# Mutating a minibinder against biofilm growth-associated repressor

The target is biofilm growth-associated repressor.

Target sequence: MVNEMRDDTRPHMTREDMEKRANEVANLLKTLSHPVRLMLVCTLVEGEFSVGELEQQIGIGQPTLSQQLGVLRESGIVETRRNIKQIFYRLTEAKAAQLVNALYTIFCAQEKQA

Starting binder sequence: SNELEKAIDRIAEQLKGVIRLFFEAGHPEVQEAVKSLFQIIHPLIAKFVKHPDVKRRALEQVDKAMAKDLTQKEGEEAVDKIVDIWKEAL

Computed backbone of the complex, before any changes:
Amino acid sequence: MVNEMRDDTRPHMTREDMEKRANEVANLLKTLSHPVRLMLVCTLVEGEFSVGELEQQIGIGQPTLSQQLGVLRESGIVETRRNIKQIFYRLTEAKAAQLVNALYTIFCAQEKQA
Amino acid sequence: SNELEKAIDRIAEQLKGVIRLFFEAGHPEVQEAVKSLFQIIHPLIAKFVKHPDVKRRALEQVDKAMAKDLTQKEGEEAVDKIVDIWKEAL
């Protein structure tokens, strides 16, 4: 009466695996629950932007934007691409970016002409 | 449109799945994790929901969800209620 699982080929999510995933998601939500960082991610759903372009769109100064973009980059939510003179930011394929992309698509779609 | 409603339903199921994960994993700070989830939803509703009455009612439900510790069922029900109010603005 102890056979809770009868098929060894099934994907096995141990309690330890569930705890790791829960911690990762919880940390991600804490990172995104900052107003500037959430605005940045929602903007980056539309594509790749330089810091100057983000400043222009969001209206927050570059020192603050660079600081918050650094937090997002270290968290794995955004990544950079460089040319000789500029750094561009874009969302990664991480699940955090996918979640925000889904939310943004809905809010953006409601603003579109029917 | 029908596609927008489907997308919102899909997101609601994903959010409820996240809540379920926190409780099933026995996350030591499950209540803070659930509150963080609603903290992300709050500014999105405030910025993007344009109908003043729908915005107000949806934000009230988000605030209510953040005001106390929730069971898993209560958390999932809060998501459903917020989503239902949000759909009224479509």

All structures and outcomes here are computed predictions, untested by experiment.

## Step 1: S36->D

True or false: the S36->D variant is predicted to bind less tightly than the starting design.

Prediction: False; it binds more tightly, and the mutation is kept. In the binder's second helix, serine and aspartate both rest against target L29. Binder F48 gains contact with target E111, while binder E29 loses its salt bridge to target K30 and binder P43 leaves target L38. A negative charge may suit the neighbourhood of K30, but the contacts do not clearly explain the gain.

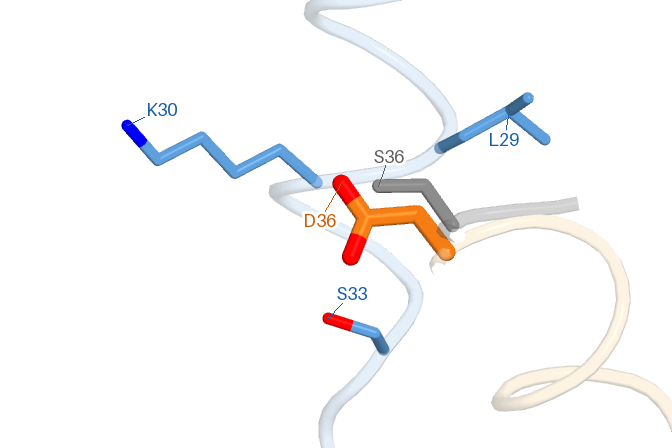
S36->D, with the old side chain in gray, the new one in orange, and target L29, K30 and S33 in blue. Only one of the repeated predictions is pictured each time, with dashes for its possible hydrogen bonds; some don't hold up in repeat predictions, and the text doesn't count them.

## Step 2: L44->M

Compared with the best design so far, does L44->M improve modelled binding?

Prediction: No, binding declines sharply, so leucine stays. From helix 2, it lies against the target's hydrophobic L103 and F107. The methionine variant cannot be placed reliably on the target, leaving no contacts to explain the decline.

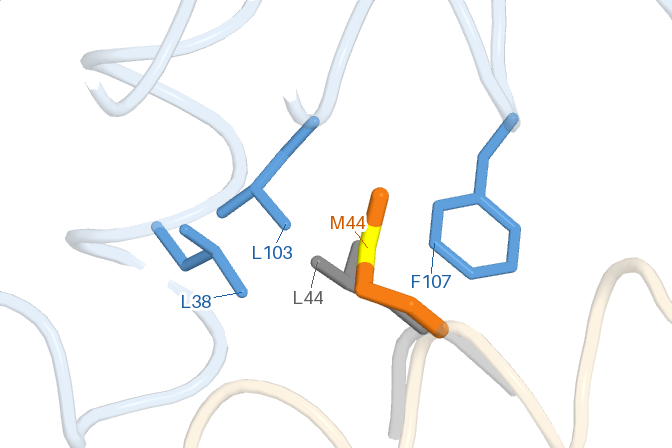
L44->M beside target L38, L103 and F107.

## Step 3: I11->S

Is predicted binding enhanced by I11->S?

Prediction: Yes, it is enhanced, and serine carries forward. In helix 1, isoleucine touches target A102, L103 and I106; serine exchanges L103 for T105. Binder Q14 now reaches target A102 and binder L15 reaches target L103 and I106, although binder F48 loses target F107. The smaller side chain may let its neighbours settle closer.

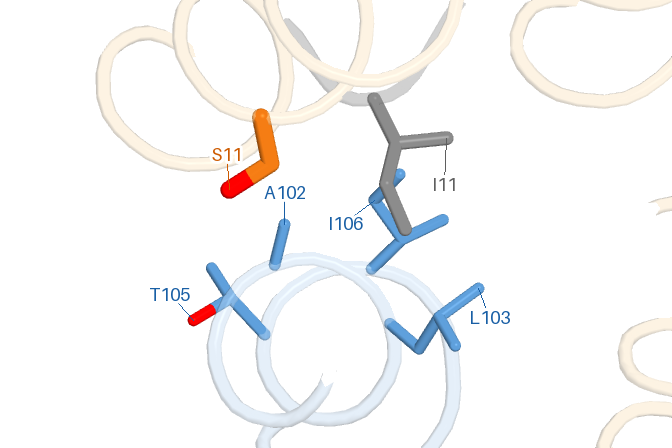
I11->S with target A102, L103, T105 and I106.

## Step 4: L21->Y

Does L21->Y impair computed binding?

Prediction: Yes, severely, and the mutation is dropped. This helix 1 leucine meets target M18, R21 and A22, whereas tyrosine keeps only R21. Binder V18 and H27 also lose target V25 and A26, respectively, though binder E32 gains a salt bridge to target K30. The rigid ring probably fits poorly against this stretch of target helix.

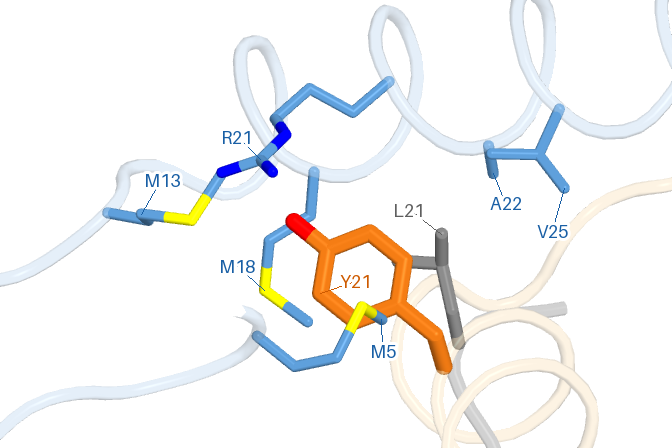
L21->Y among target residues including M18, R21, A22 and V25.

## Step 5: A25->Y

Would the A25->Y variant be expected to bind less well than the best design so far?

Prediction: Yes, less well, so alanine remains. In helix 1, it touches target M18 and hydrogen-bonds through its backbone to target R15. Tyrosine lies against target R15, M18 and E19 but lacks that bond. Binder Q14, V18 and L21 each lose packing, which may outweigh the added surface and a new salt bridge from binder E32 to target K30.

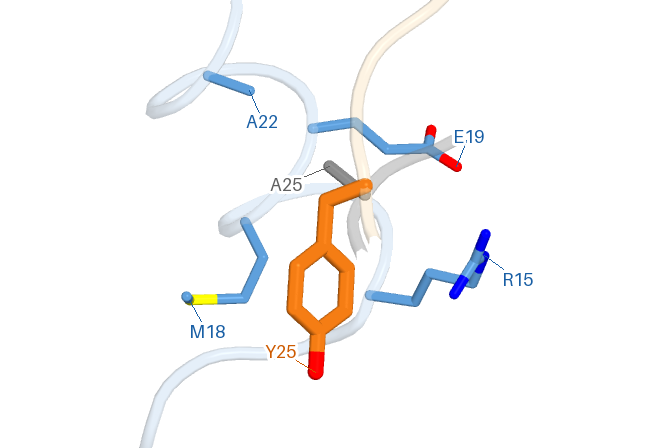
A25->Y near target R15, M18, E19 and A22.

## Step 6: E32->R

Could E32->R boost predicted affinity?

Prediction: No, binding likely stays level, and glutamate is retained. It only grazes target K30 from helix 2, and arginine finds no lasting partner. The position seems too peripheral for a charge reversal to matter.

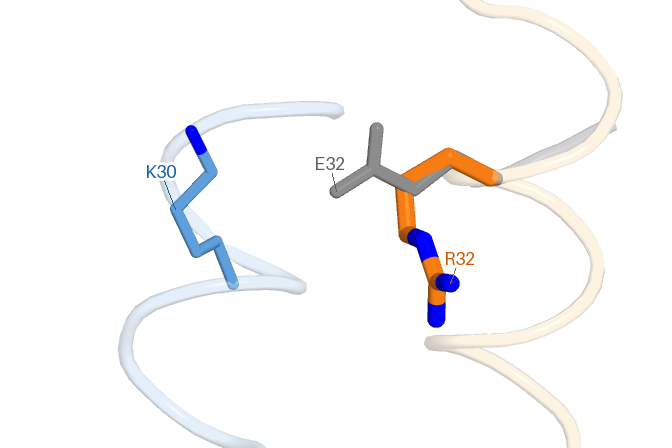
E32->R beside target K30.

## Step 7: K50->V

True or false: the K50->V variant is modelled to bind less tightly than the best design so far.

Prediction: False; binding is roughly equal, and lysine stays. This loop residue forms a salt bridge with target E111, while valine makes no stable contact. Binder L21 also loses target M18. The bridge apparently adds little, as is common for charge pairs exposed to water.

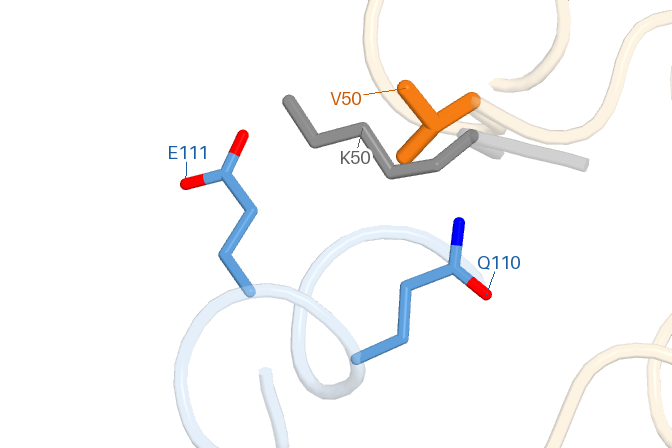
K50->V with target Q110 and E111.

## Step 8: F22->L

Does the F22->L version show better computed binding than the best design so far?

Prediction: Yes, binding improves, and leucine is adopted. Phenylalanine in helix 1 spans target A22, V25, A26 and L29; leucine touches only A22. However, binder A33 now meets target A26, and binder D36 meets target S33. Removing the ring may let helix 2 approach more closely in this design.

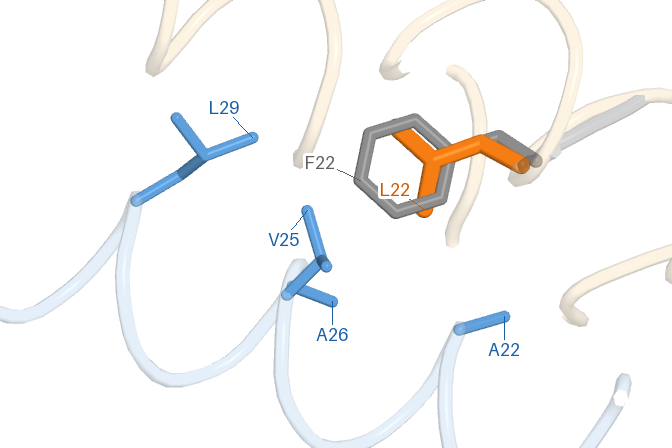
F22->L alongside target A22, V25, A26 and L29.

## Step 9: P43->I

Is modelled binding enhanced by P43->I?

Prediction: Yes, it is enhanced, and the mutation is kept. Proline scarcely reaches target L38, while isoleucine sits against both P35 and L38. Binder D36 adds contact with target K30 and a hydrogen bond to target S33, which binder Q39 now touches too. Isoleucine plausibly covers this nonpolar patch better, and replacing proline may also steady helix 2.

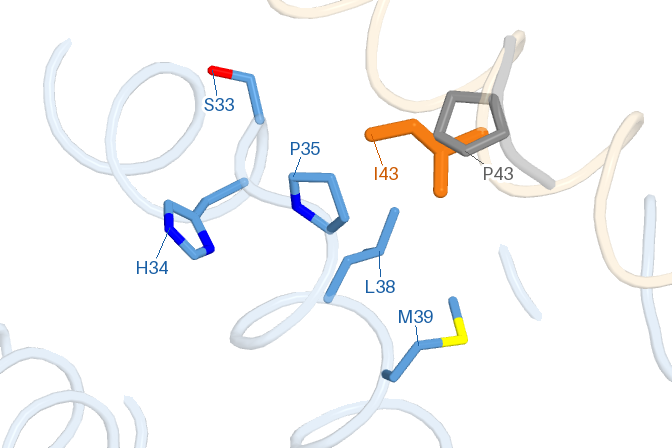
P43->I with target S33, H34, P35, L38 and M39.

## Step 10: H27->N

Does H27->N impair predicted binding?

Prediction: No, binding is left intact, but without a gain histidine stays. From a binder loop, it contacts target A22, N23 and A26 and hydrogen-bonds to N23. Asparagine preserves only the bond, suggesting that the ring's packing is dispensable. Binder V18 also loses target V25, and binder D36 its bond to target S33.

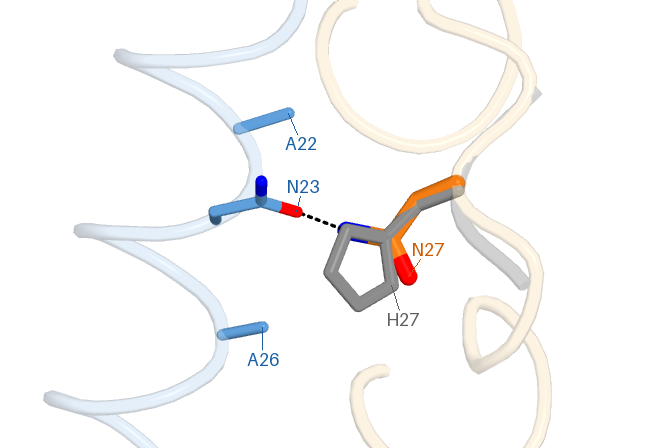
H27->N near target A22, N23 and A26.

## Step 11: L22->F

Would the reversal L22->F be expected to bind less well than the best design so far?

Prediction: No, about as well, and leucine remains. Phenylalanine again extends from target A22 to V25, A26 and L29, while binder D36 loses its hydrogen bond to target S33. Leucine's advantage in step 8 thus seems to depend on context: with binder I43 present, either residue serves.

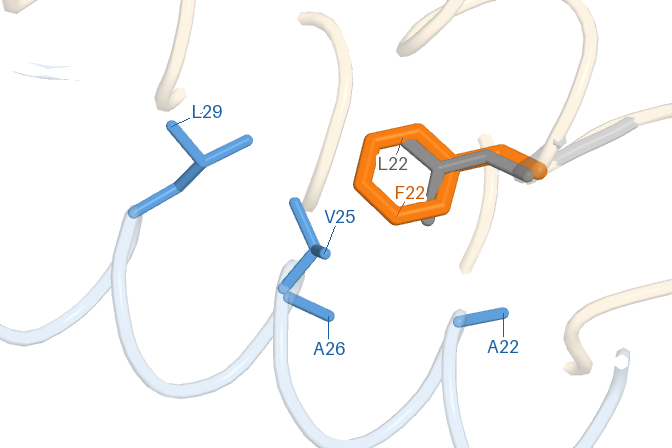
L22->F beside target A22, V25, A26 and L29.

## Step 12: I41->W

Could I41->W raise computed affinity?

Prediction: No, binding likely stays level, so the mutation is set aside. Isoleucine in helix 2 touches target F107, and tryptophan adds L103 and I106. Binder L4, F48 and V49 gain contacts too, while binder V18 loses target V25. The broader contact brings no evident benefit, for reasons that remain unclear.

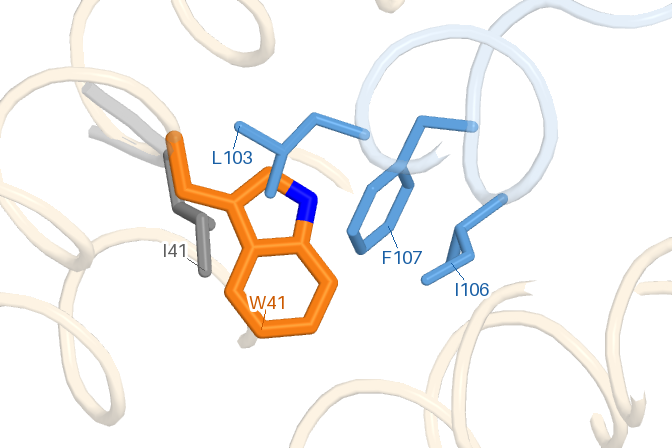
I41->W with target L103, I106 and F107.

## Step 13: L44->M

True or false: L44->M, made on the best design so far, weakens predicted binding.

Prediction: False; the variant binds more tightly, and methionine carries forward. Leucine contacts target L38, L103 and F107; methionine gives up F107 but reaches C42 and Y104. Binder I43 gains target H34, and binder L21 replaces V18 against target V25.

The same mutation fares far worse in step 2, before I11->S + F22->L + P43->I. Those mutations may position helix 2 so that the longer, flexible side chain fits, though none can be credited alone.

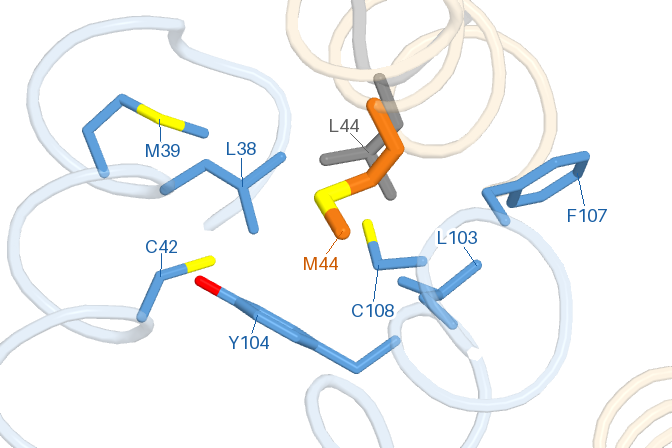
L44->M among target residues including L38, C42, L103, Y104 and F107.

## Step 14: W86->I

Relative to the best design so far, does W86->I improve modelled binding?

Prediction: No, binding is on a par, and tryptophan stays. In helix 4, both residues lean on target I106 and F107, but isoleucine cannot hydrogen-bond to the I106 backbone as tryptophan does. New contacts from binder I40 to target L103 and binder M44 to target F107 may compensate.

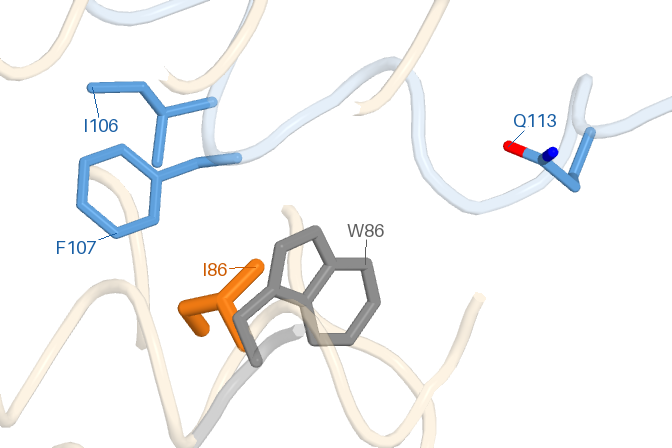
W86->I near target I106, F107 and Q113.

## Step 15: H27->T

Is computed binding enhanced by H27->T?

Prediction: No, it is essentially unaltered, so histidine is retained. Threonine merely brushes target A22, losing histidine's hydrogen bond to target N23 and its packing against N23 and A26. Even the bond preserved in step 10 therefore appears optional.

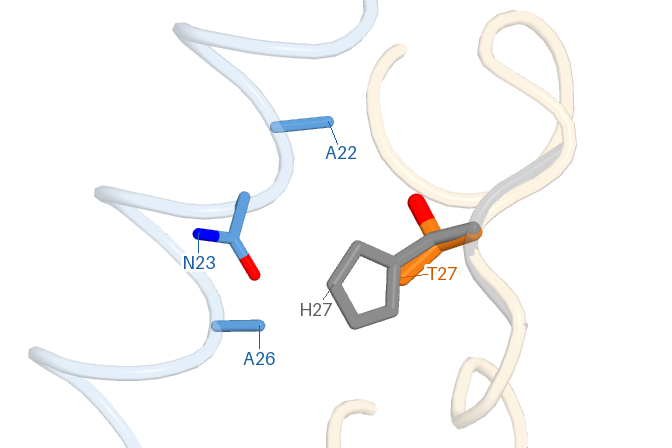
H27->T with target A22, N23 and A26.

## Step 16: L4->V

Does L4->V impair expected binding?

Prediction: No, binding is unchanged, and leucine stays. Near the start of helix 1, it touches target A109, while the shorter valine holds no persistent contact. This edge of the interface probably contributes little.

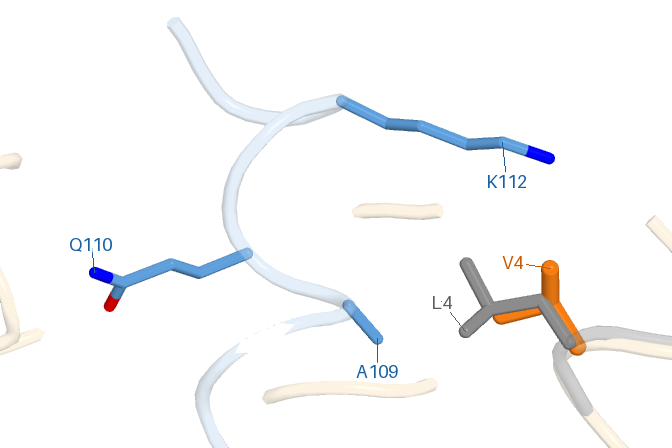
L4->V beside target A109, Q110 and K112.

## Step 17: A25->Y

Would the A25->Y variant now be predicted to bind less well than the best design so far?

Prediction: No, about as well, and alanine is kept. Alanine now touches only target M18. Tyrosine adds target R15 and E19, but binder L22 and H27 lose packing. Unlike in step 5, there is no backbone hydrogen bond to forfeit, which may explain the milder outcome.

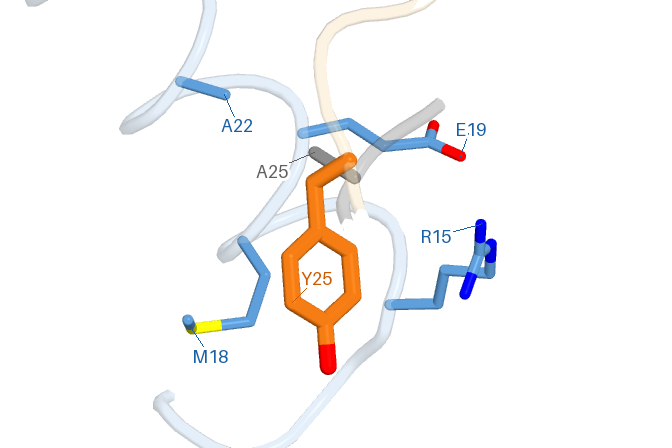
A25->Y alongside target R15, M18, E19 and A22.

## The final design and what the target wants

The best design overall carries I11->S + F22->L + S36->D + P43->I + L44->M and is predicted, with a confidently modelled interface, to bind far better than the start.

Final sequence: SNELEKAIDRSAEQLKGVIRLLFEAGHPEVQEAVKDLFQIIHIMIAKFVKHPDVKRRALEQVDKAMAKDLTQKEGEEAVDKIVDIWKEAL

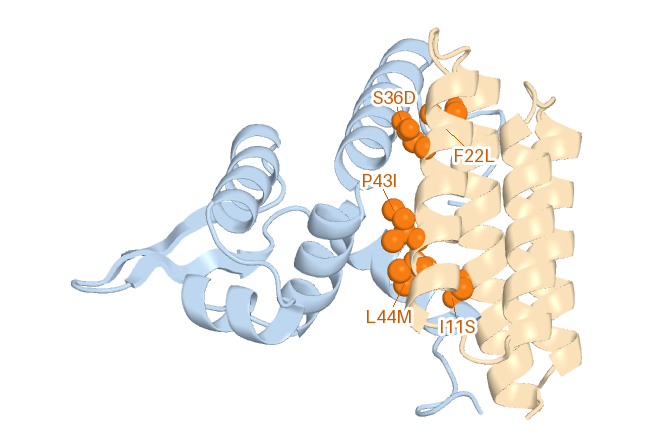
The final complex, with the target in pale blue, the binder in pale orange and side chains that differ from the start as orange spheres.

The predictions favor a largely hydrophobic face on binder helix 2. Binder L37 and I40 cover target L29, a branched nonpolar residue at 43 meets target P35 and L38, and methionine at 44 reaches target C42 and Y104, though it helps only with the other retained mutations present. Aspartate at binder 36 supplies a polar partner beside target K30 and S33.

On helix 1, they favor a small serine at 11, with binder L15 against target L103 and I106, and leucines at 21 and 22, although phenylalanine can also serve at 22. Nonpolar binder residues at 41 and 86 cover target F107, with no clear preference between isoleucine and tryptophan. Binder positions 4, 27, 32 and 50 tolerate the substitutions tried.

The predictions argue against tyrosine at binder 21, tyrosine at 25, which is neutral at best, and proline at 43. They favor side chains that fit with their neighbours over those that simply touch more of the target.